Student: The target is UPF0102 protein A3J54_00690, from Candidatus Ryanbacteria.
Target sequence: MYSIKRKKGNVGEDIVVSYLENVGFKILDRNYLKKCGEIDVVAEKSKKVYFIEVKSSVLSSFNGFSETNDIEHWKIIVLDEPSSVSCETEDGVFNPVWNMTNKKKSSFSKIIKTYLADKYGEAMPEFQIDLVSVLLDFYKKIAYINRIENVLLENN
Starting binder sequence: SEDEEEARRLFSGARTLRERLSRLVSVYLEALMQAESPEERDYLARLWRLARDNLKEAARGGERRREYARRVITYVGRMIRFVRRERRRRR

The two are predicted to dock like this:
């Protein structure tokens, strides 16, 4: 039972999945969870596998992220420059750079290895790790998406 | 070199292609954690593709089996150089 605390993240993840499909990715798995770790989204494009971590933030909401979000009506704006995206959110300044602890790095590496062994075995694909940051404006129904390809799994 | 000796130890006891590929994924992911630039990530990705392909060729046998296996050791040794790097960026 790992789904309880994900409703807010699920909106952002739903939007990211919709975006990825629109730009030609095939979604292979979502919320792939094992005891060793979790992968938010696994996608494929041109025979390459993408392990995608989704990080979302809410620009502002009035007590309620709409729980009945119809993501089909959201406008998606893709940001070209991660360093130019700095704005105030309910959680402070929006920062698309992903930081993780050493324990989270180990868990993420283990779950990727598990996924590849389970799904591909000897047919091992080329793969990469991406971070997709999404900033949600519930007033305007706008999602600002930034995809950082080949992200470094660093503690900074 | 020490890096190539460690690469040989990495595959010691790995009896199947599946086991060897699993160990290759592990060292590649560890090396990626130490990359400091997009150029280094691209270099590591190329090493991984080369090691994977040569590992598969070595597993098929034939006259060039030993050559492919030697190449895997070279590529993995270069990954291990990253794994041994001072791993930190400042927080």
The structures here are computed models, and every outcome we discuss comes from predicted interface scores, not from measured affinities.

Student: Take Y28K, in the binder's helix 2. Could you give me your best estimate of whether it strengthens, weakens or preserves binding to the target?

Tutor: Strengthens, by this estimate, and plainly. Y28 lies against the target's F127. K28 keeps that contact and adds a side-chain hydrogen bond to F127's backbone. The likely gain is that lysine offers both a carbon chain for the phenylalanine and a polar end for the backbone. Y28K joins the baseline.

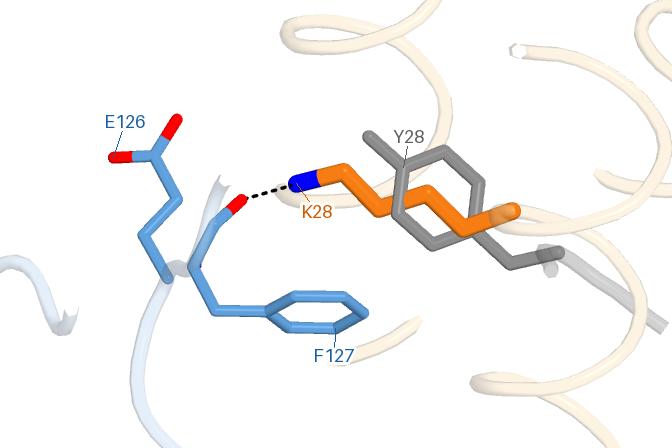
Y28K in close-up, with the old side chain in gray, the new one in orange and the target's E126 and F127 in blue. Throughout, dashed lines are the polar contacts of just the one model drawn; some don't hold up in repeat predictions, and the text doesn't count them.

Student: Next, R52I in helix 3. Rate it as positive, negative, or null for affinity.

Tutor: Negative, most likely, and by a wide margin. In the baseline, R52 touches the target's M124 and hydrogen-bonds to its backbone. With I52, the model no longer settles on a reliable placement against the target. Isoleucine could still offer a greasy surface to M124, but its side chain can't hydrogen-bond, which probably matters here. The baseline keeps R52.

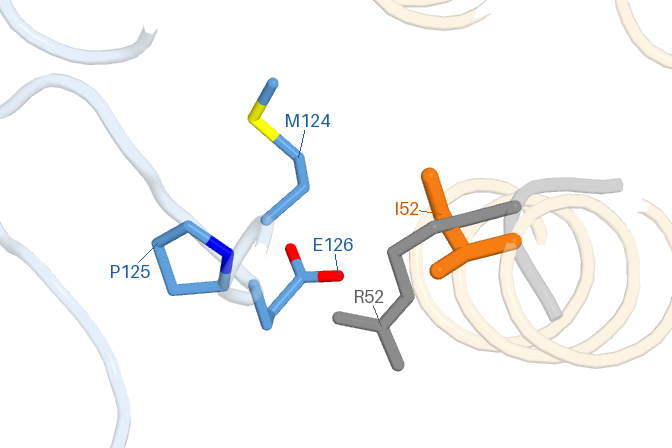
R52I in close-up, with the target's M124, P125 and E126.

Student: So if I introduce L21R, in helix 2, does binding go down?

Tutor: Yes, it's predicted to drop sharply. L21 rests on the target's E122 and M124, and the R21 model has no dependable binding arrangement. An arginine might seem a good partner for acidic E122, but it also puts a charge where a greasy side chain was meeting M124, and that is the likelier problem. The baseline is unchanged.

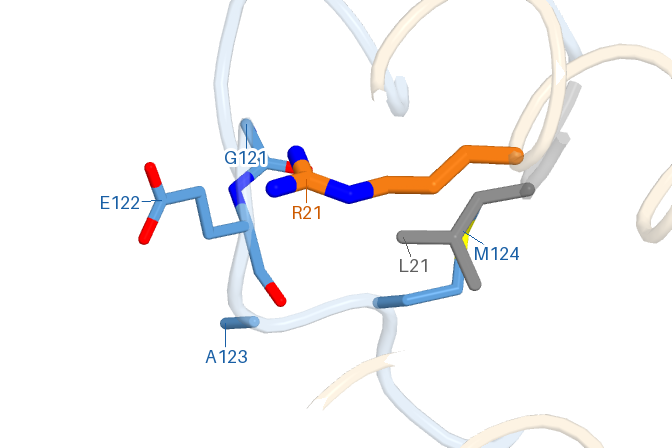
L21R in close-up, with the target's G121, E122, A123 and M124.

Student: Explain what K56Y, in helix 3, does to the binding of the binder.

Tutor: It is predicted to impair binding, plainly though not drastically. That's surprising from the contacts alone. K56 hydrogen-bonds to the backbone of the target's M124; Y56 keeps that bond, adds one to E122's backbone and rests on E122 as well. The binder's R49 also gains contact with E126. One possible cost is the loss of a positive charge near acidic E122, but the contacts don't settle it. K56 stays.

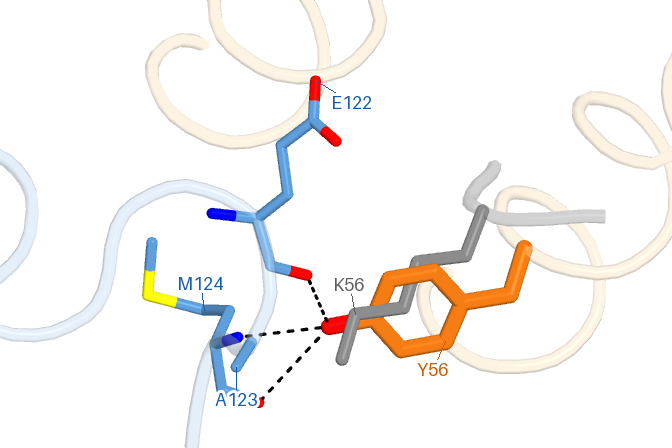
K56Y in close-up, with the target's E122, A123 and M124.

Student: Could you give me your best estimate of whether S26Y, in helix 2, strengthens, weakens or preserves binding to the target?

Tutor: Weakens, by this estimate, and heavily. S26 makes a hydrogen bond to the target's K113. Y26 has no lasting contact with the target, even though the binder's R41 picks up L152. Tyrosine also has a hydroxyl, so the likely trouble is its bulk in a place that suits a small side chain. The design is set aside.

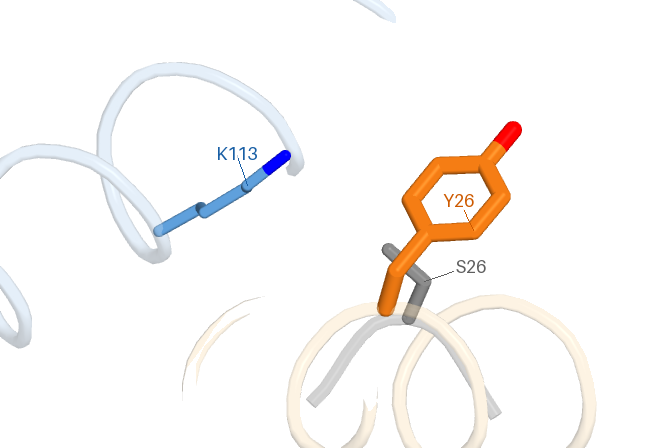
S26Y in close-up, with the target's K113.

Student: E36L is in the loop after helix 2. Rate it as positive, negative, or null for affinity.

Tutor: Negative, most likely, and strongly so. E36 has no lasting contact with the target in the baseline, yet with L36 the predicted complex loses its definition. The contacts don't explain why. It's a useful caution that a residue with no visible partner isn't always free to change. E36 remains.

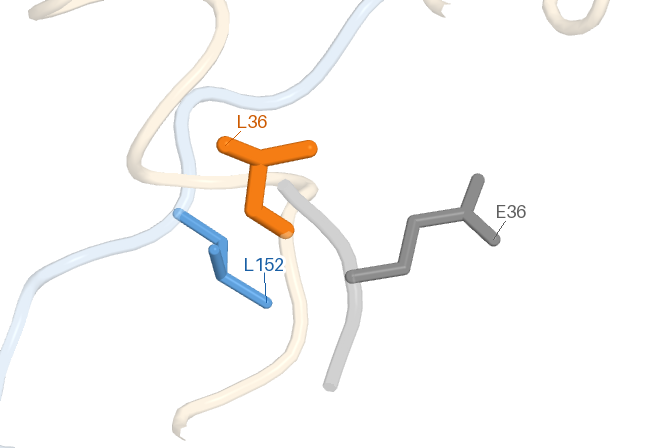
E36L in close-up, laid onto the earlier design's pose, with the target's L152.

Student: So if I introduce R41E, in helix 3, does binding go down?

Tutor: Yes, the prediction is a plain drop. R41 touches the target's N150. E41 still does, and even gains a hydrogen bond to it. What changes is the charge: the target's E149 is the next residue along, so a second acid nearby is probably unwelcome. R41 stays in the baseline.

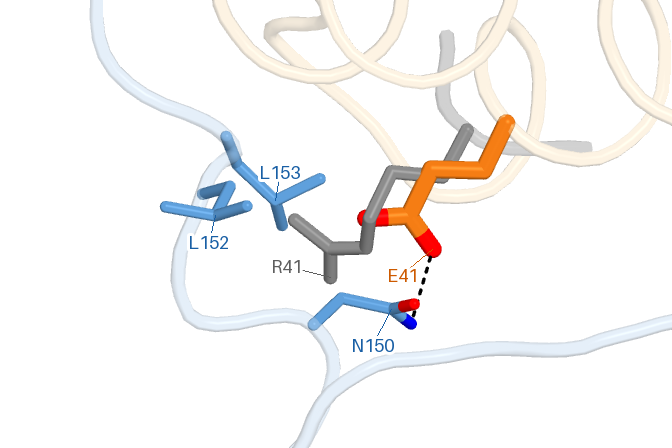
R41E in close-up, with the target's N150, L152 and L153.

Student: Explain what L29S, in helix 2, does to the binding of the binder.

Tutor: It is expected to impair binding badly. L29 lies on the target's S109 in the baseline, and the S29 model gives no trustworthy placement. Serine is smaller and polar, so the binder probably loses greasy surface it needs here. The baseline doesn't move.

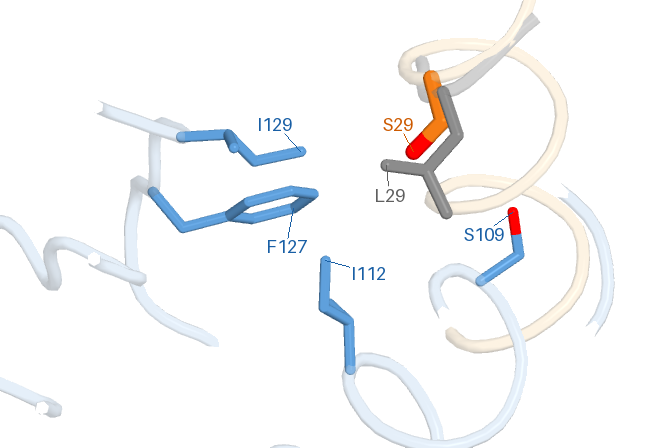
L29S in close-up, laid onto the earlier design's pose, with the target's S109, I112, F127 and I129.

Student: What about R66E, in helix 4? Could you give me your best estimate of whether it strengthens, weakens or preserves binding to the target?

Tutor: Preserves it, by this estimate. Neither R66 nor E66 has a lasting contact with the target, so even a full reversal of charge has little to act on. With no gain to carry forward, R66 stays.

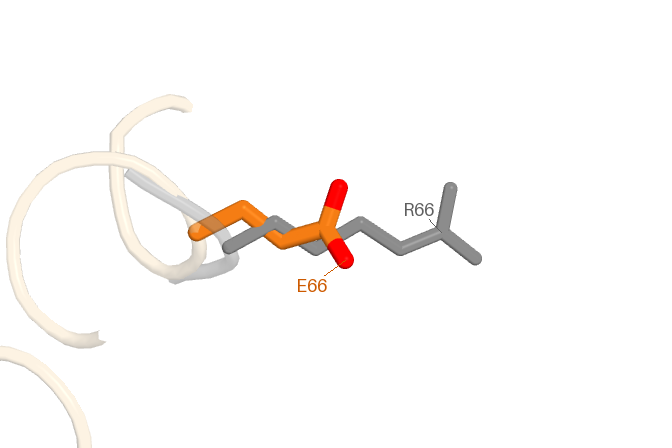
R66E in close-up, with no target residue near enough to be drawn.

Student: Back in helix 2, rate L17N as positive, negative, or null for affinity.

Tutor: Negative, most likely, and by a large amount. L17 rests against the target's E122. With N17, the model finds no convincing pose. Asparagine is about leucine's size but polar, so the loss of greasy character is the probable cause. L17 is kept.

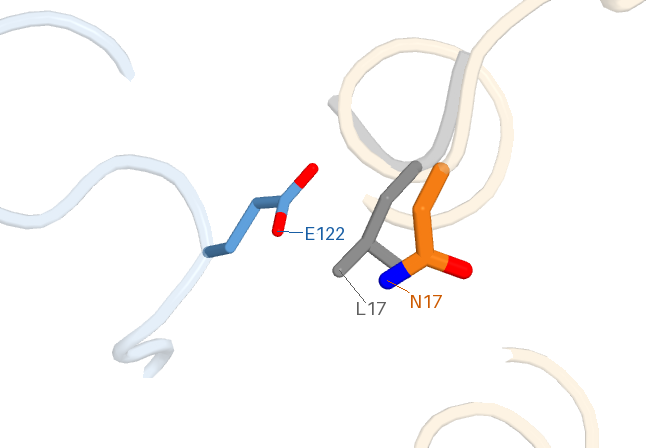
L17N in close-up, with the target's E122.

Student: So if I introduce L21F, does binding go down?

Tutor: No, it's predicted to hold steady. F21 keeps M124, gives up E122 and reaches the target's L116 and P125. Neighbors shift too: the binder's L17 and L55 gain M124 while V25 and W48 lose it, and K56 swaps its bond to M124's backbone for one to A123's. The likely reading is that this spot accepts another greasy side chain, with gains and losses roughly cancelling. The baseline keeps L21.

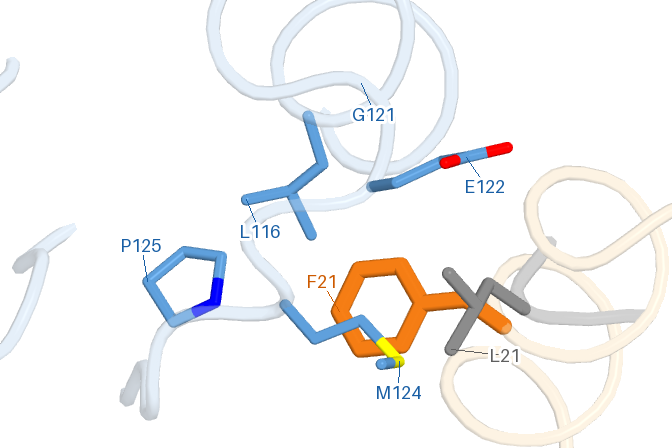
L21F in close-up, with the target's L116, G121, E122, M124 and P125.

Student: Explain what L17I does to the binding of the binder.

Tutor: It is predicted to impair binding, a plain loss but a smaller one than with L17N. I17 still touches the target's E122, just as L17 does, so the listed contacts don't explain the drop. Isoleucine is equally greasy but branches differently, and shape may matter here. Leucine stays.

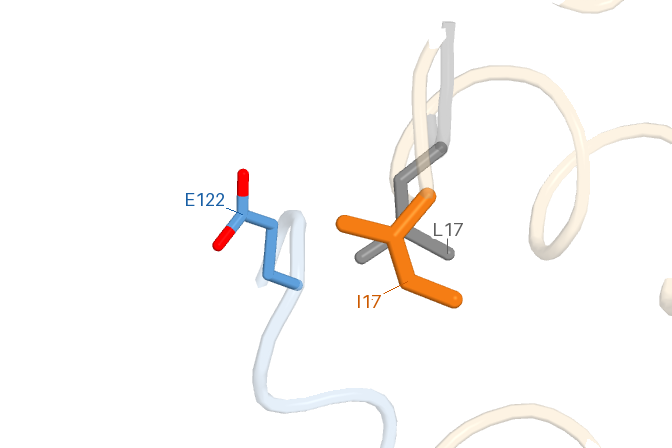
L17I in close-up, with the target's E122.

Student: Could you give me your best estimate of whether W48F, in helix 3, strengthens, weakens or preserves binding to the target?

Tutor: Strengthens, by this estimate, and plainly. W48 touches the target's M124, P125 and F127; F48 keeps M124 and F127 but lets P125 go. Elsewhere the binder's R41 gains L152 and R49 gains E126, while K56 loses its bond to M124's backbone. A smaller aromatic ring probably fits well enough here while letting its neighbors settle. The baseline now carries Y28K and W48F.

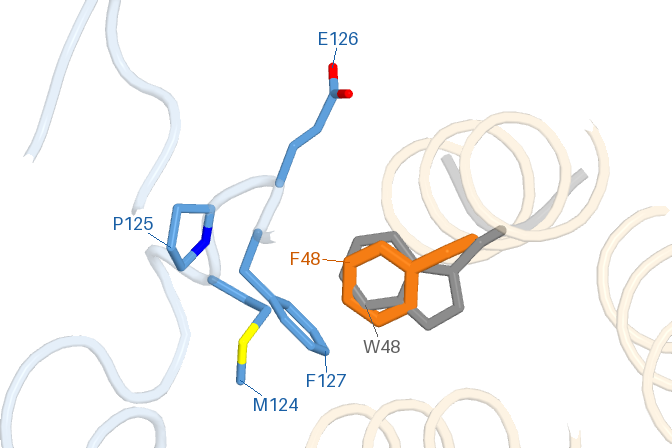
W48F in close-up, with the target's M124, P125, E126 and F127.

Student: Rate R23K, in helix 2, as positive, negative, or null for affinity.

Tutor: Null, most likely. Neither side chain has a lasting contact with the target, and the positive charge is the same, so little changes that the target could feel. R23 stays.

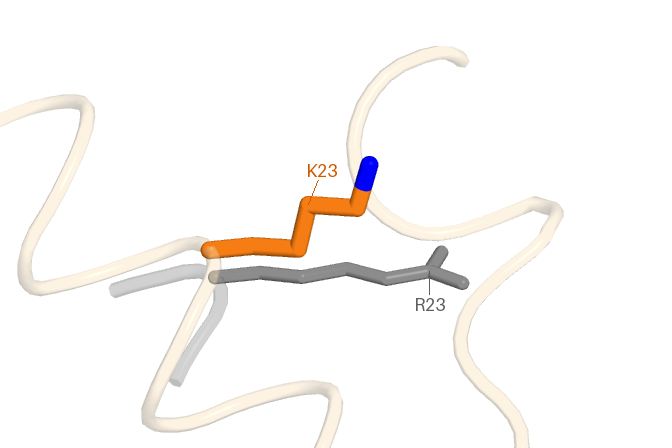
R23K in close-up, with no target residue near enough to be drawn.

Student: So if I introduce V25W, in helix 2, does binding go down?

Tutor: Yes, the predicted drop is severe. V25 sits among the target's K113, L116, M124 and F127. With W25, the model can't place the binder reliably. Tryptophan is greasy too, so size is the likelier fault: there is probably no room for it among four neighbors. V25 stays.

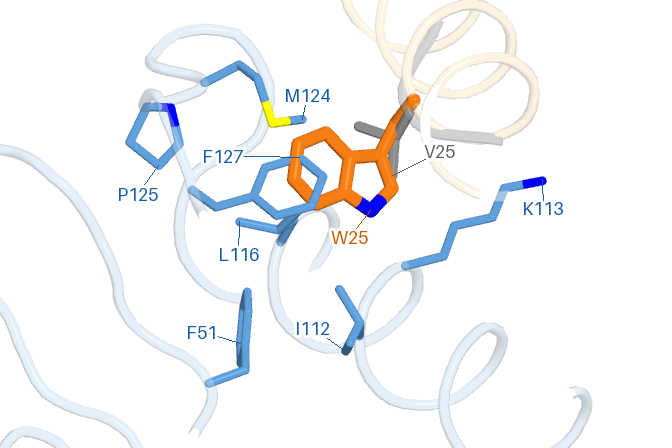
V25W in close-up, laid onto the earlier design's pose, with target residues including K113, L116, M124 and F127.

Student: Explain what R41P does to the binding of the binder.

Tutor: It is predicted to impair binding severely. P41 still touches the target's N150 and L152, but the hydrogen bond from R41's side chain to N150's backbone is gone. Proline has neither arginine's charge nor its hydrogen-bonding group, and it tends to disturb helices, so the cost probably goes beyond one contact. The baseline keeps R41.

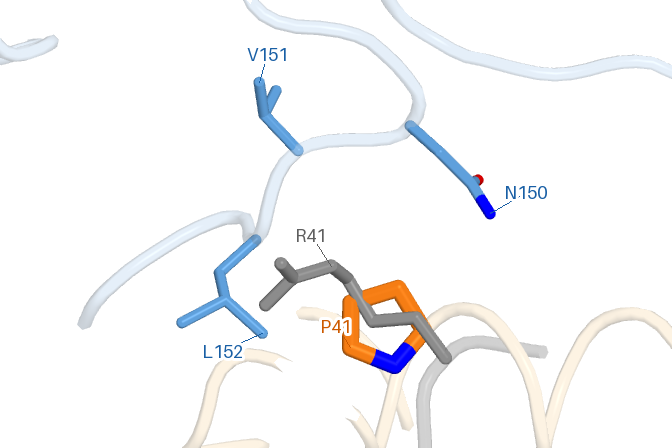
R41P in close-up, with the target's N150, V151 and L152.

Student: Could you give me your best estimate of whether Q34L, at the end of helix 2, strengthens, weakens or preserves binding to the target?

Tutor: Strengthens, by this estimate, and plainly. Q34 only grazes the target's N155, and L34 only grazes L153 and E154. The larger changes are nearby: L32's backbone now bonds to N150, M33 and E154 pair backbone to backbone, and L29 gains K113. In exchange, V25 loses K113, M33 loses its contact with L153, and R41 loses its bond to N150's backbone. The benefit is probably indirect, through the end of this helix. Q34L joins Y28K and W48F in the baseline.

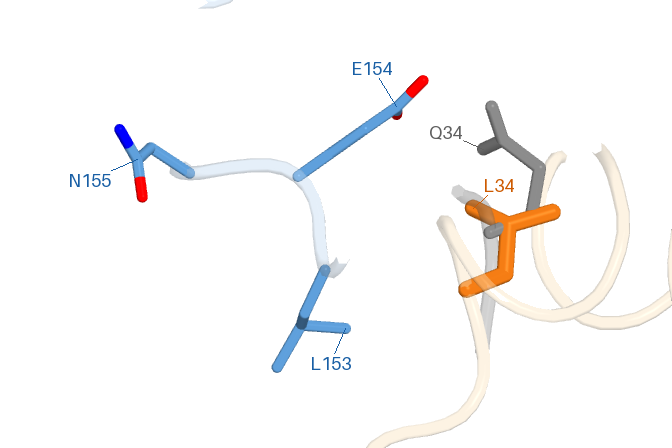
Q34L in close-up, with the target's L153, E154 and N155.

Student: Rate R18N, in helix 2, as positive, negative, or null for affinity.

Tutor: Negative, most likely, and by a wide margin. R18 hydrogen-bonds to the backbone of the target's A117 and touches G121 and E122. N18 keeps only E122, with a new bond to its backbone. The binder's L32 and M33 also lose their backbone bonds to N150 and E154, though L29 gains I112 and M33 gains K105. Asparagine is shorter and uncharged, so it probably can't replace arginine's reach. R18 stays.

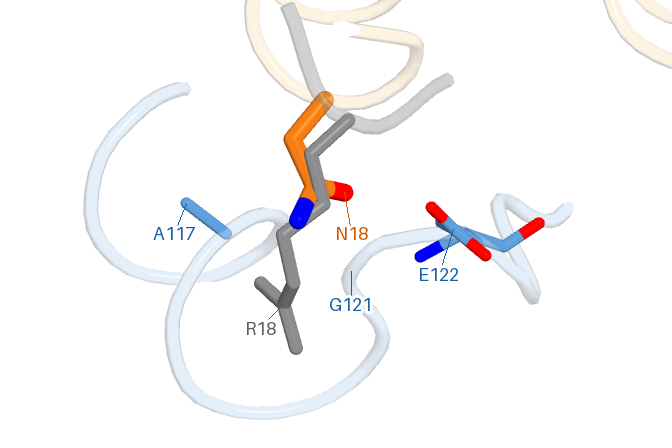
R18N in close-up, with the target's A117, G121 and E122.

Student: So which design comes out best?

Tutor: The one with Y28K, W48F and Q34L together, which is predicted to be far better than the start.
Final binder sequence: SEDEEEARRLFSGARTLRERLSRLVSVKLEALMLAESPEERDYLARLFRLARDNLKEAARGGERRREYARRVITYVGRMIRFVRRERRRRR

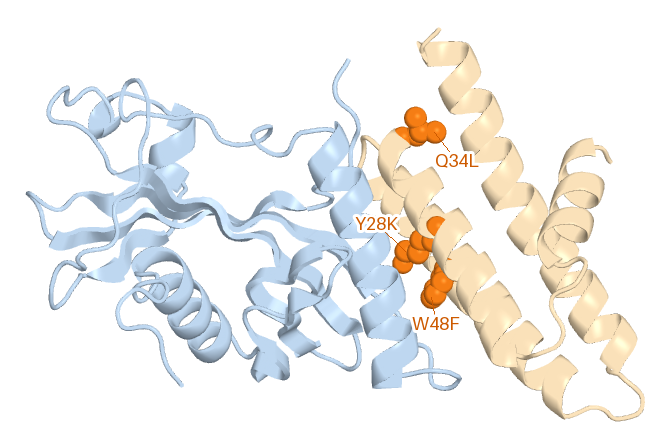
The whole final complex, with the target in pale blue, the binder in pale orange, and the side chains that differ from the start as orange spheres.

Student: What does this target want from a binder?

Tutor: The predictions favor a greasy stripe along helix 2, facing the target's L116, M124 and F127. Position 17 wants leucine itself, since both asparagine and isoleucine lose. Position 21 takes leucine or phenylalanine but not arginine. Position 25 suits valine and not tryptophan, and 29 wants leucine over serine.

Around that stripe, they favor side chains that can hydrogen-bond. Position 28 does better with lysine than tyrosine, 26 suits a small serine facing K113, and R18 and R52 reach the target's backbone. At 41, arginine beats both glutamate and proline; in the final model it forms a salt bridge with E149. R49 pairs with E126 in the same way, though no substitution tests it.

On helix 3, position 48 favors phenylalanine over tryptophan, and 56 favors lysine over tyrosine, for reasons that stay unclear. Leucine at 34 helps, perhaps by way of its neighbors.

What to avoid is charge or lost bulk in the greasy stripe, oversized rings at 25 and 26, and extra acid near E149. Positions 23 and 66 tolerate the one change tried at each, but E36 shows that lacking a contact doesn't guarantee freedom.